# A nanobody against a conserved archaeal protein

The target was a conserved archaeal protein, or possibly one domain of it: MVEAYLLILARKGRSIDLANKLMRMHWIKKLDLTQGEYDLIAEITAKNENKLVNIVHENIEKLGDVELISPLIVRY

The starting design was a 120-residue nanobody: QVQLVETGGGLVQAGGSLRLSCAASGNIFSIFLMGWFRQAPGKQRELVAAINSGGVTMYADSVKGRFTISRDNTKGSVYLQMNSLKPEDTAVYYCAALLEDDPDPNNYYWGRGTQVTVSS

Backbone model:
Amino acid sequence: MVEAYLLILARKGRSIDLANKLMRMHWIKKLDLTQGEYDLIAEITAKNENKLVNIVHENIEKLGDVELISPLIVRY
Amino acid sequence: QVQLVETGGGLVQAGGSLRLSCAASGNIFSIFLMGWFRQAPGKQRELVAAINSGGVTMYADSVKGRFTISRDNTKGSVYLQMNSLKPEDTAVYYCAALLEDDPDPNNYYWGRGTQVTVSS
């Protein structure tokens, strides 16, 4: 089990729509709306690092509302 | 199809508290996300807080630490505990729901709204 924080920049005007889509994903643990360089911070879990990479590339980056994702893997 | 009814709005002094309730009826077990939006006169409707069926919450930055959303999935009810209220919290508060498997992920069902007024 690995955990990561995703710093997410949404396309202009799309942050709430993106948040709604992410809230539907079973791997989401927490989602925060933020001000500043990023629009959202998501806390996610995955079985392992390979699954984490797959979630980012296949489930999040392919959403039309994402401009940029910066993943931070939690070290235990 | 769901219907949403808000209660608990009113007039309160700054620093005070209110608790909003929203009761869903109809196909309540299809509800995935419930939440609260608010709209002040002359402003756009904005998200306040939301909670999904798994209990994961989302808050607007302006209400973090002051408002708490909670949900009873068996009743189809959502609640908003609003503490440390400020005049800028004055708005009509709308209950909202998103259904599971809706092809439009942003197709909200809306309540009629309840007025919250915070006097200085």

Residues are numbered sequentially along each chain, not by an antibody scheme. All structures and binding effects here, however plausible, were computed rather than measured.

The nanobody sat across a target helix and its neighbouring strand. From CDR3, Leu98, Pro105, Asn106 and Tyr108 met the helix around target Asp17, Asn20 and Lys21, while the Leu99 backbone hydrogen-bonded to target Arg24. Binder Phe32, Leu33, Asn52, Val56 and Met58 surrounded target Met23. Met58 also reached the strand, as did framework Leu47 and Lys64.

## Step 1

The predicted consequence of p.Thr57Ser + p.Leu98Val + p.Leu99Pro was greatly weakened binding. Thr57 in CDR2 had only grazed the target, whereas Leu98 had rested on target Asn20 and Leu99 had bonded to Arg24. The variant could not be placed reliably; shortening one leucine and restricting the next residue's backbone may have distorted CDR3.

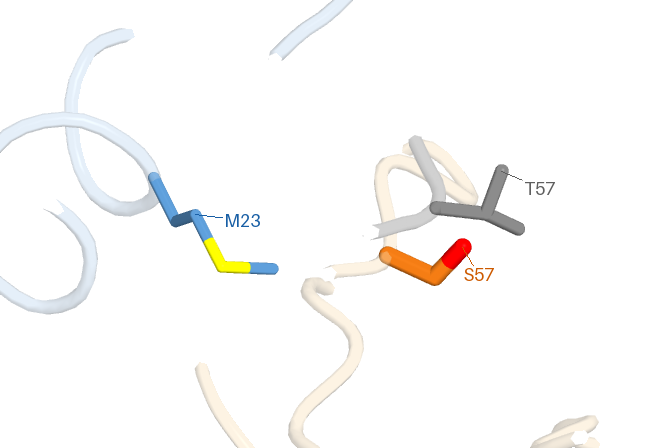
p.Thr57Ser near target Met23, with the old side chain gray, the new one orange and target residues blue. The close-ups each come from a single predicted structure, whose polar contacts are dashed; some don't hold up in repeat predictions, and the text doesn't count them.

## Step 2

Predicted affinity after p.Pro105Gln was greatly improved. The proline had simply leaned on target Lys21. Glutamine kept that contact, hydrogen-bonded to target Asn20 through its backbone, and packed and bonded against Arg24, which also gained a salt bridge from binder Glu100. Either the polar side chain or release from proline's rigidity could have helped. This became the current lead.

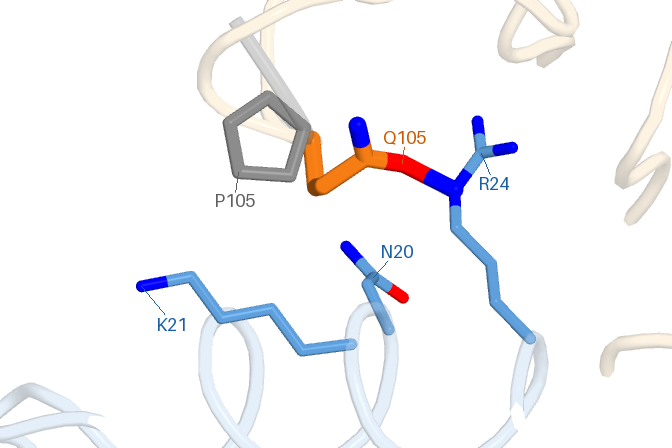
p.Pro105Gln with target Asn20, Lys21 and Arg24.

## Step 3

The p.Tyr59Lys variant was expected to bind about as well as the current lead, which stayed. This CDR2 position paired backbone to backbone with target Leu33, and with lysine it paired with Leu31 too, although binder Glu100 lost its salt bridge. Main-chain pairing plausibly explains the tolerance for such a different side chain.

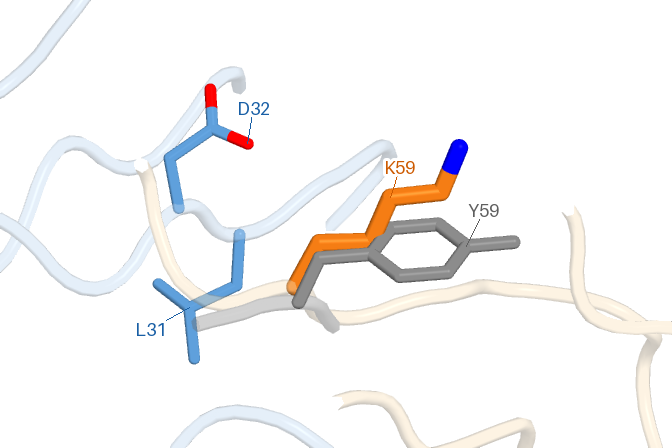
p.Tyr59Lys with target Leu31 and Asp32.

## Step 4

Modelled binding was weakened by p.Thr57Val. In the current lead, Thr57 made a backbone hydrogen bond with target Leu31. Valine only brushed Leu31 and Met23, and the binder's Glu100 salt bridge disappeared. Since valine has nearly the same shape, threonine's hydroxyl may have helped align CDR2 with the strand.

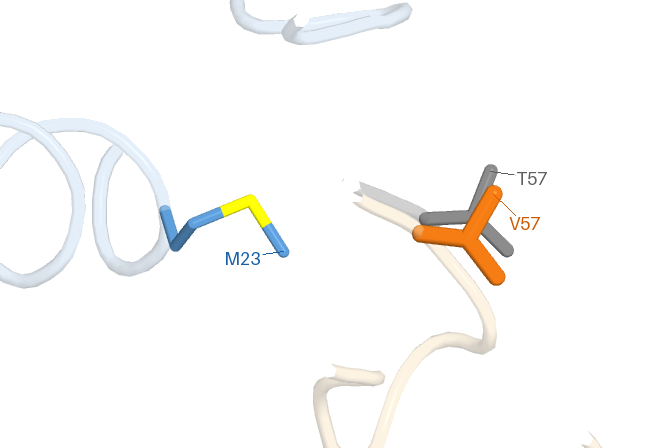
p.Thr57Val beside target Met23.

## Step 5

Computed affinity after p.Asn52Ile + p.Gln105Trp fell sharply. Asn52 in CDR2 had hydrogen-bonded to the backbone of target Met23, and Gln105 to Asn20 and Arg24. No dependable complex emerged. Isoleucine lacks a polar group and tryptophan may have crowded the helix, but their effects could not be separated.

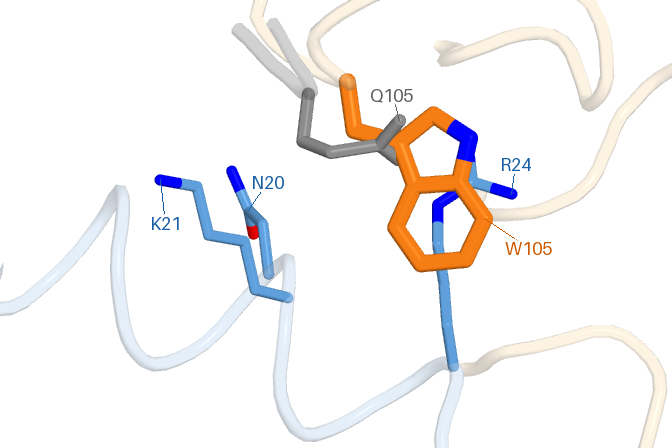
p.Gln105Trp laid onto the earlier design's pose, with target Asn20, Lys21 and Arg24.

## Step 6

Against the current lead, p.Leu99Asp was predicted to bind far more weakly. Leu99 had engaged target Arg24 through its backbone, which aspartate could in principle also do, yet the docking became uncertain. The leucine side chain perhaps supported the shape of CDR3.

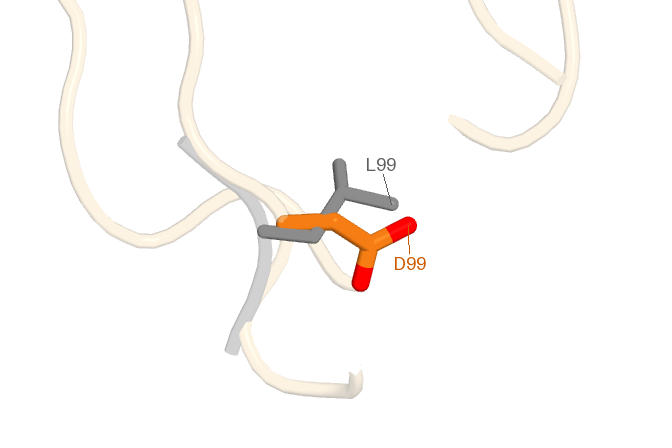
p.Leu99Asp laid onto the earlier design's pose, with no target residue close enough to draw.

## Step 7

The modelled consequence of p.Phe29Ser was much weaker binding. Neither residue at this CDR1 position touched the target consistently, so the contacts did not explain the loss.

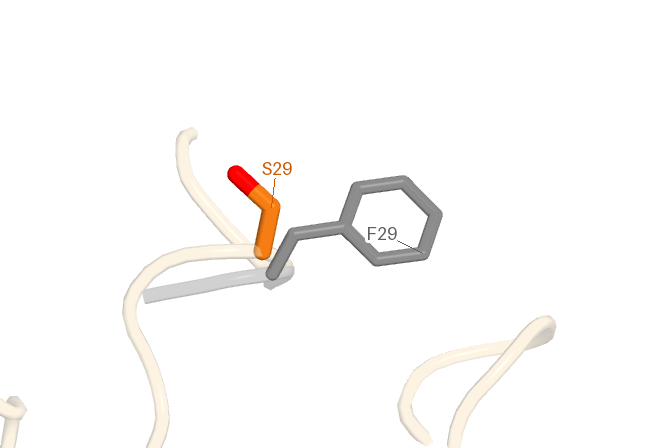
p.Phe29Ser, with no target residue close enough to draw.

## Step 8

Expected affinity after p.Tyr59Trp + p.Leu98Arg + p.Asp102Asn was greatly reduced. Tyr59 had paired with the target strand, Leu98 had packed against Asn20, and Asp102 had skimmed Arg24. The variant found no settled position. Adding positive charge and removing negative charge near target Arg24 may have contributed.

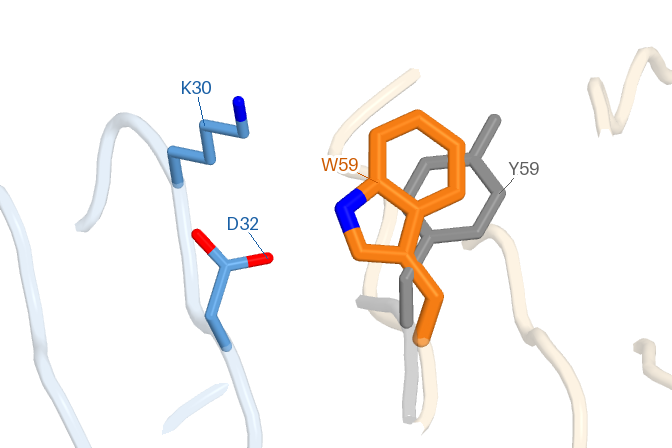
p.Tyr59Trp laid onto the earlier design's pose, with target Lys30 and Asp32.

## Step 9

The p.Leu98Ile + p.Glu100Thr variant was computed to bind far less tightly than the current lead. Isoleucine still lay against target Asn20, but threonine lost glutamate's backbone hydrogen bond and salt bridge to Arg24. That loss seemed the likelier cause, though both residues branch near the backbone and could have reshaped CDR3.

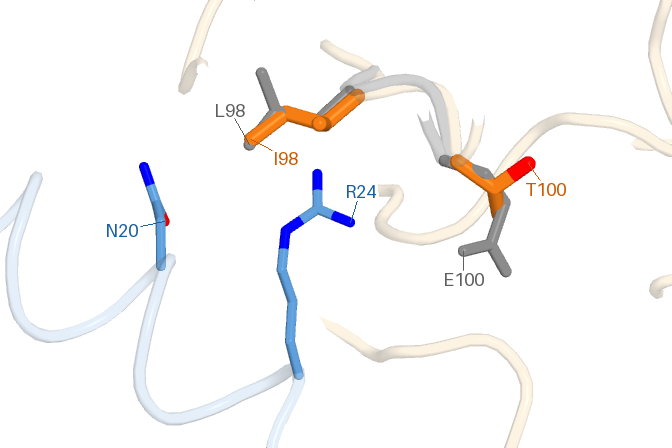
p.Leu98Ile + p.Glu100Thr with target Asn20 and Arg24.

## Step 10

The changes p.Asn52Val + p.Leu99Gln + p.Glu100Gln greatly weakened predicted binding. Valine could not reproduce Asn52's bond to the target Met23 backbone, and both CDR3 changes altered residues holding Arg24. With several anchors disturbed together, the binding mode was unresolved.

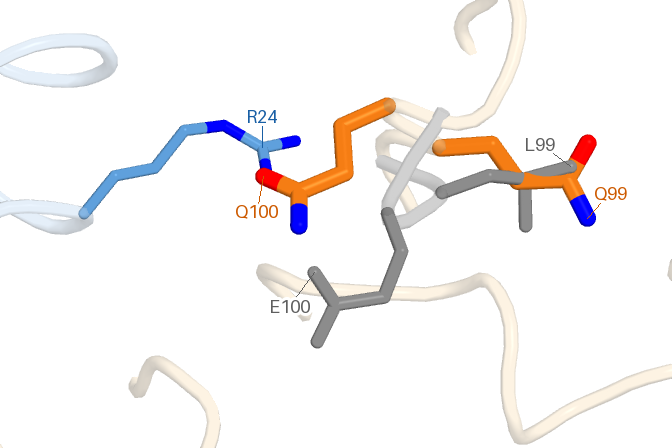
p.Leu99Gln and p.Glu100Gln laid onto the earlier design's pose, with target Arg24.

## Step 11

Modelled affinity after p.Leu33Phe + p.Glu100Ser dropped steeply. Binder Leu33, in CDR1, had lightly touched target Asn20 and Met23, while Glu100 had held Arg24. No trustworthy placement remained. The ring may have been too bulky, or serine a poor partner for arginine.

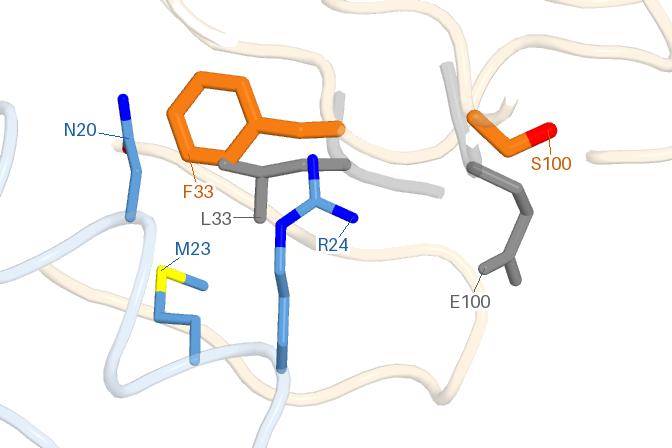
p.Leu33Phe + p.Glu100Ser with target Asn20, Met23 and Arg24.

## Step 12

The p.Leu98Ile + p.Pro103Glu + p.Asn107Asp variant was expected to bind much more weakly than the current lead. Of these CDR3 residues, only Leu98 had made steady contact, with target Asn20. The variant's orientation was uncertain, perhaps because the loop's own conformation had shifted.

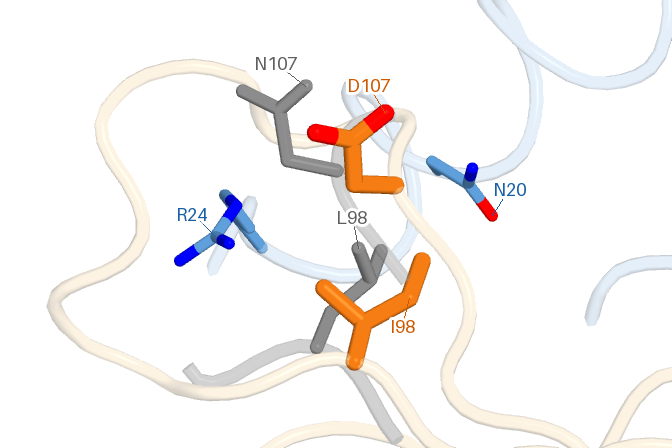
p.Leu98Ile and p.Asn107Asp with target Asn20 and Arg24.

## Step 13

Predicted binding was roughly preserved by p.Val56Arg + p.Tyr59Ile, and the current lead stayed. In CDR2, arginine traded valine's contact with target Met23 for packing against Lys29 and a hydrogen bond to the Ile28 backbone. Isoleucine paired with target Leu31 and Leu33, as lysine had. Binder Asp61 reached target Thr34 while Glu100 lost its salt bridge, so gains and losses may have cancelled.

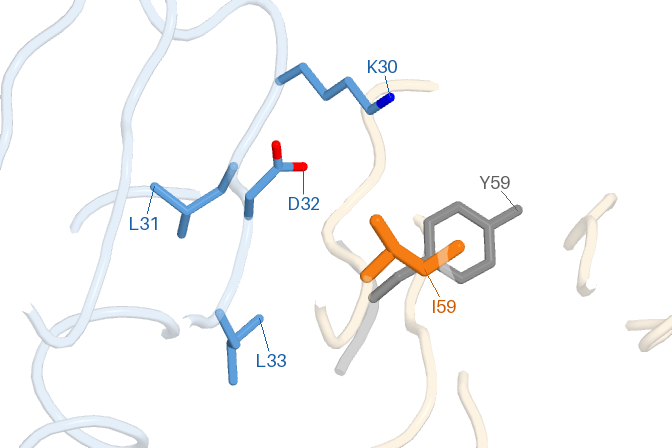
p.Tyr59Ile with target Lys30, Leu31, Asp32 and Leu33.

## Step 14

Computed affinity after p.Leu98Gln + p.Tyr108Asn was greatly reduced. Both original residues had engaged target Asn20, leucine by packing and tyrosine by hydrogen bonding. The variant did not dock convincingly, suggesting that polar amides could not replace their bulk and reach.

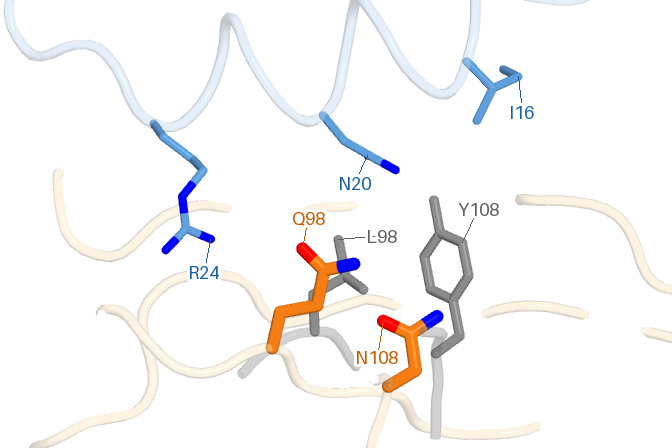
p.Leu98Gln + p.Tyr108Asn with target Ile16, Asn20 and Arg24.

## Step 15

Compared with the current lead, p.Tyr108His was predicted to bind far more weakly. Tyrosine's hydrogen bond to target Asn20 gave way to an ill-defined complex. Histidine is also aromatic and polar but, like asparagine, was probably too short.

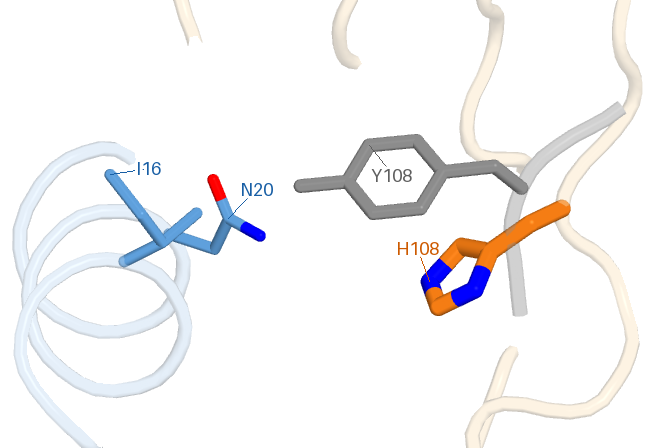
p.Tyr108His laid onto the earlier design's pose, with target Ile16 and Asn20.

## Step 16

The predicted consequence of p.Phe29Ser + p.Ser53Asn + p.Tyr59Lys was strengthened binding, making this the current lead. Positions 29 and 53, the latter in CDR2, had no steady target contact before or after. Lys59 again paired with target Leu31 and Leu33, binder Val56 regained target Lys29, and Glu100 lost its salt bridge.

The contacts did not explain the gain. Alone, p.Phe29Ser had been very costly and p.Tyr59Lys neutral, so Asn53 or the combination presumably mattered.

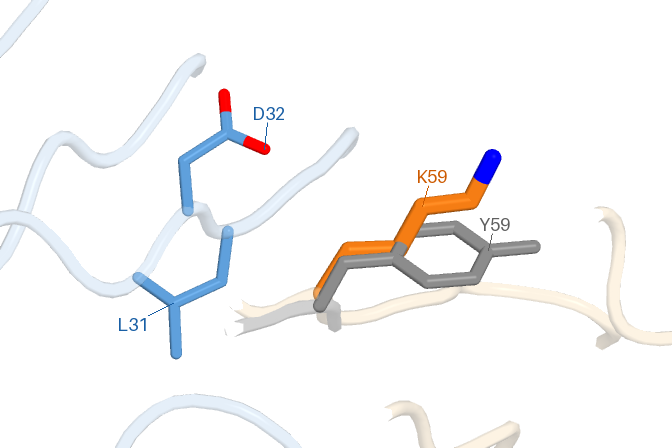
p.Tyr59Lys with target Leu31 and Asp32.

## Step 17

Expected affinity after p.Phe32Gln + p.Leu99Asp + p.Glu100Asp fell a long way. Phe32 in CDR1 had covered target Met23 and Arg24, and the other residues had bonded to Arg24 through their backbones. The complex could not be modelled with confidence. Since p.Leu99Asp had been damaging alone, this revealed little about its companions.

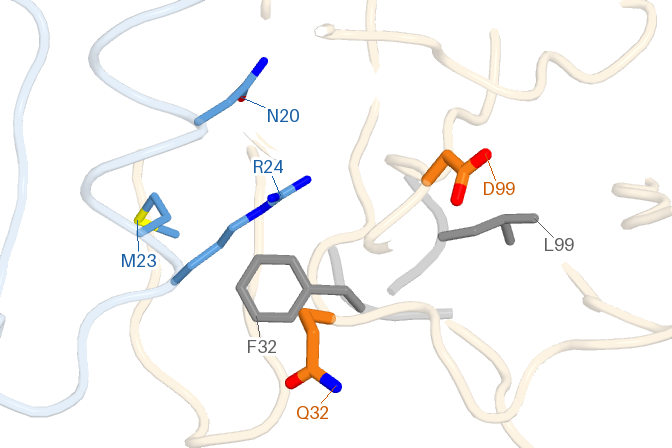
p.Phe32Gln and p.Leu99Asp with target Asn20, Met23 and Arg24.

## Step 18

The p.Lys59Arg + p.Gln105Gly variant was predicted to bind more tightly than the current lead, and replaced it. Arginine kept the strand pairing and added a salt bridge to target Asp32, despite approaching the like-charged Lys30. Glycine gave up glutamine's contacts, merely grazing target Asn20 and Arg24.

The salt bridge was an attractive explanation, but neither change was tested alone. Glycine's acceptability hinted that the earlier gain at position 105 owed something to removing proline.

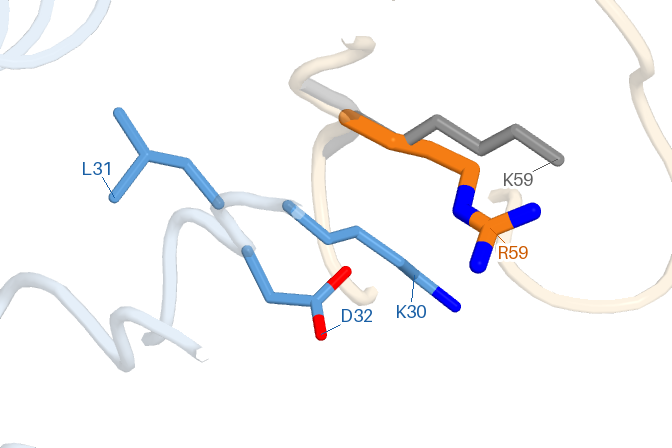
p.Lys59Arg with target Lys30, Leu31 and Asp32.

## Step 19

Modelled binding was greatly weakened by p.Phe32Asp + p.Thr57Asp + p.Glu100Leu. The binder's new Asp32 formed a salt bridge with target Arg24 but abandoned Met23. Asp57 and the unchanged Arg59 lost their backbone bonds to target Leu31, and Leu100 lost its bond to Arg24. One new charge pair apparently could not repay the lost packing and pairing.

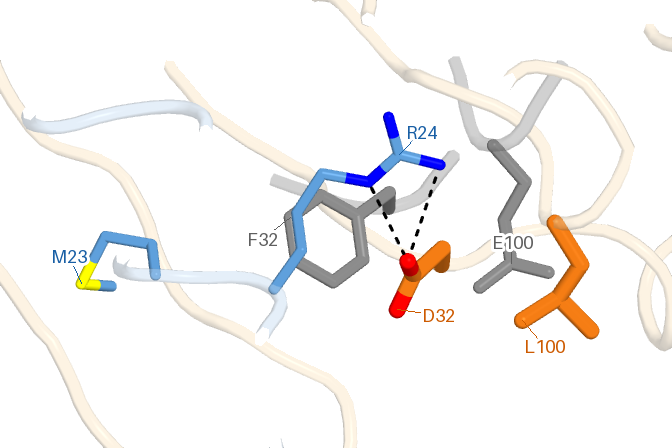
p.Phe32Asp and p.Glu100Leu with target Met23 and Arg24.

## The final design

The best design came from step 18, carrying p.Phe29Ser + p.Ser53Asn + p.Tyr59Arg + p.Pro105Gly relative to the start. It had a confidently modelled interface and was predicted to bind far better than the starting nanobody.

Its sequence was: QVQLVETGGGLVQAGGSLRLSCAASGNISSIFLMGWFRQAPGKQRELVAAINNGGVTMRADSVKGRFTISRDNTKGSVYLQMNSLKPEDTAVYYCAALLEDDPDGNNYYWGRGTQVTVSS

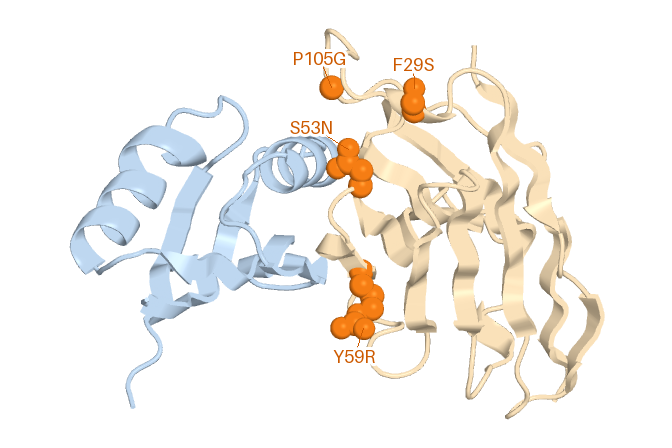
The final complex, with the target pale blue, the binder pale orange and side chains differing from the start as orange spheres.

## What this target wants

On the helix, the predictions favored hydrophobic cover for target Met23 from binder Phe32 and Met58, with Asn52 supplying a hydrogen bond to its backbone. Target Asn20 was best served by leucine at binder position 98 and tyrosine's long, polar-tipped ring at 108. Target Arg24 was held by the backbones of Leu99 and Glu100; the Glu100 salt bridge was dispensable. Glutamine or glycine at 105 featured in every improved design.

Along the strand, the predictions favored backbone pairing of binder Thr57, Arg59 and Asp61 with target Leu31 and Leu33. Position 57 preferred threonine, while 59 accepted varied side chains. In the final design, binder Arg59 and Lys64 both offered positive charge to target Asp32.

The predictions argued against replacing binder Thr57 with valine, Leu99 with aspartate or Tyr108 with histidine. Every change at 32, 52, 98 or 100 also accompanied a large loss, though always alongside other changes. Even residues off the interface deserved caution, since p.Phe29Ser fared very badly alone yet belonged to the best design.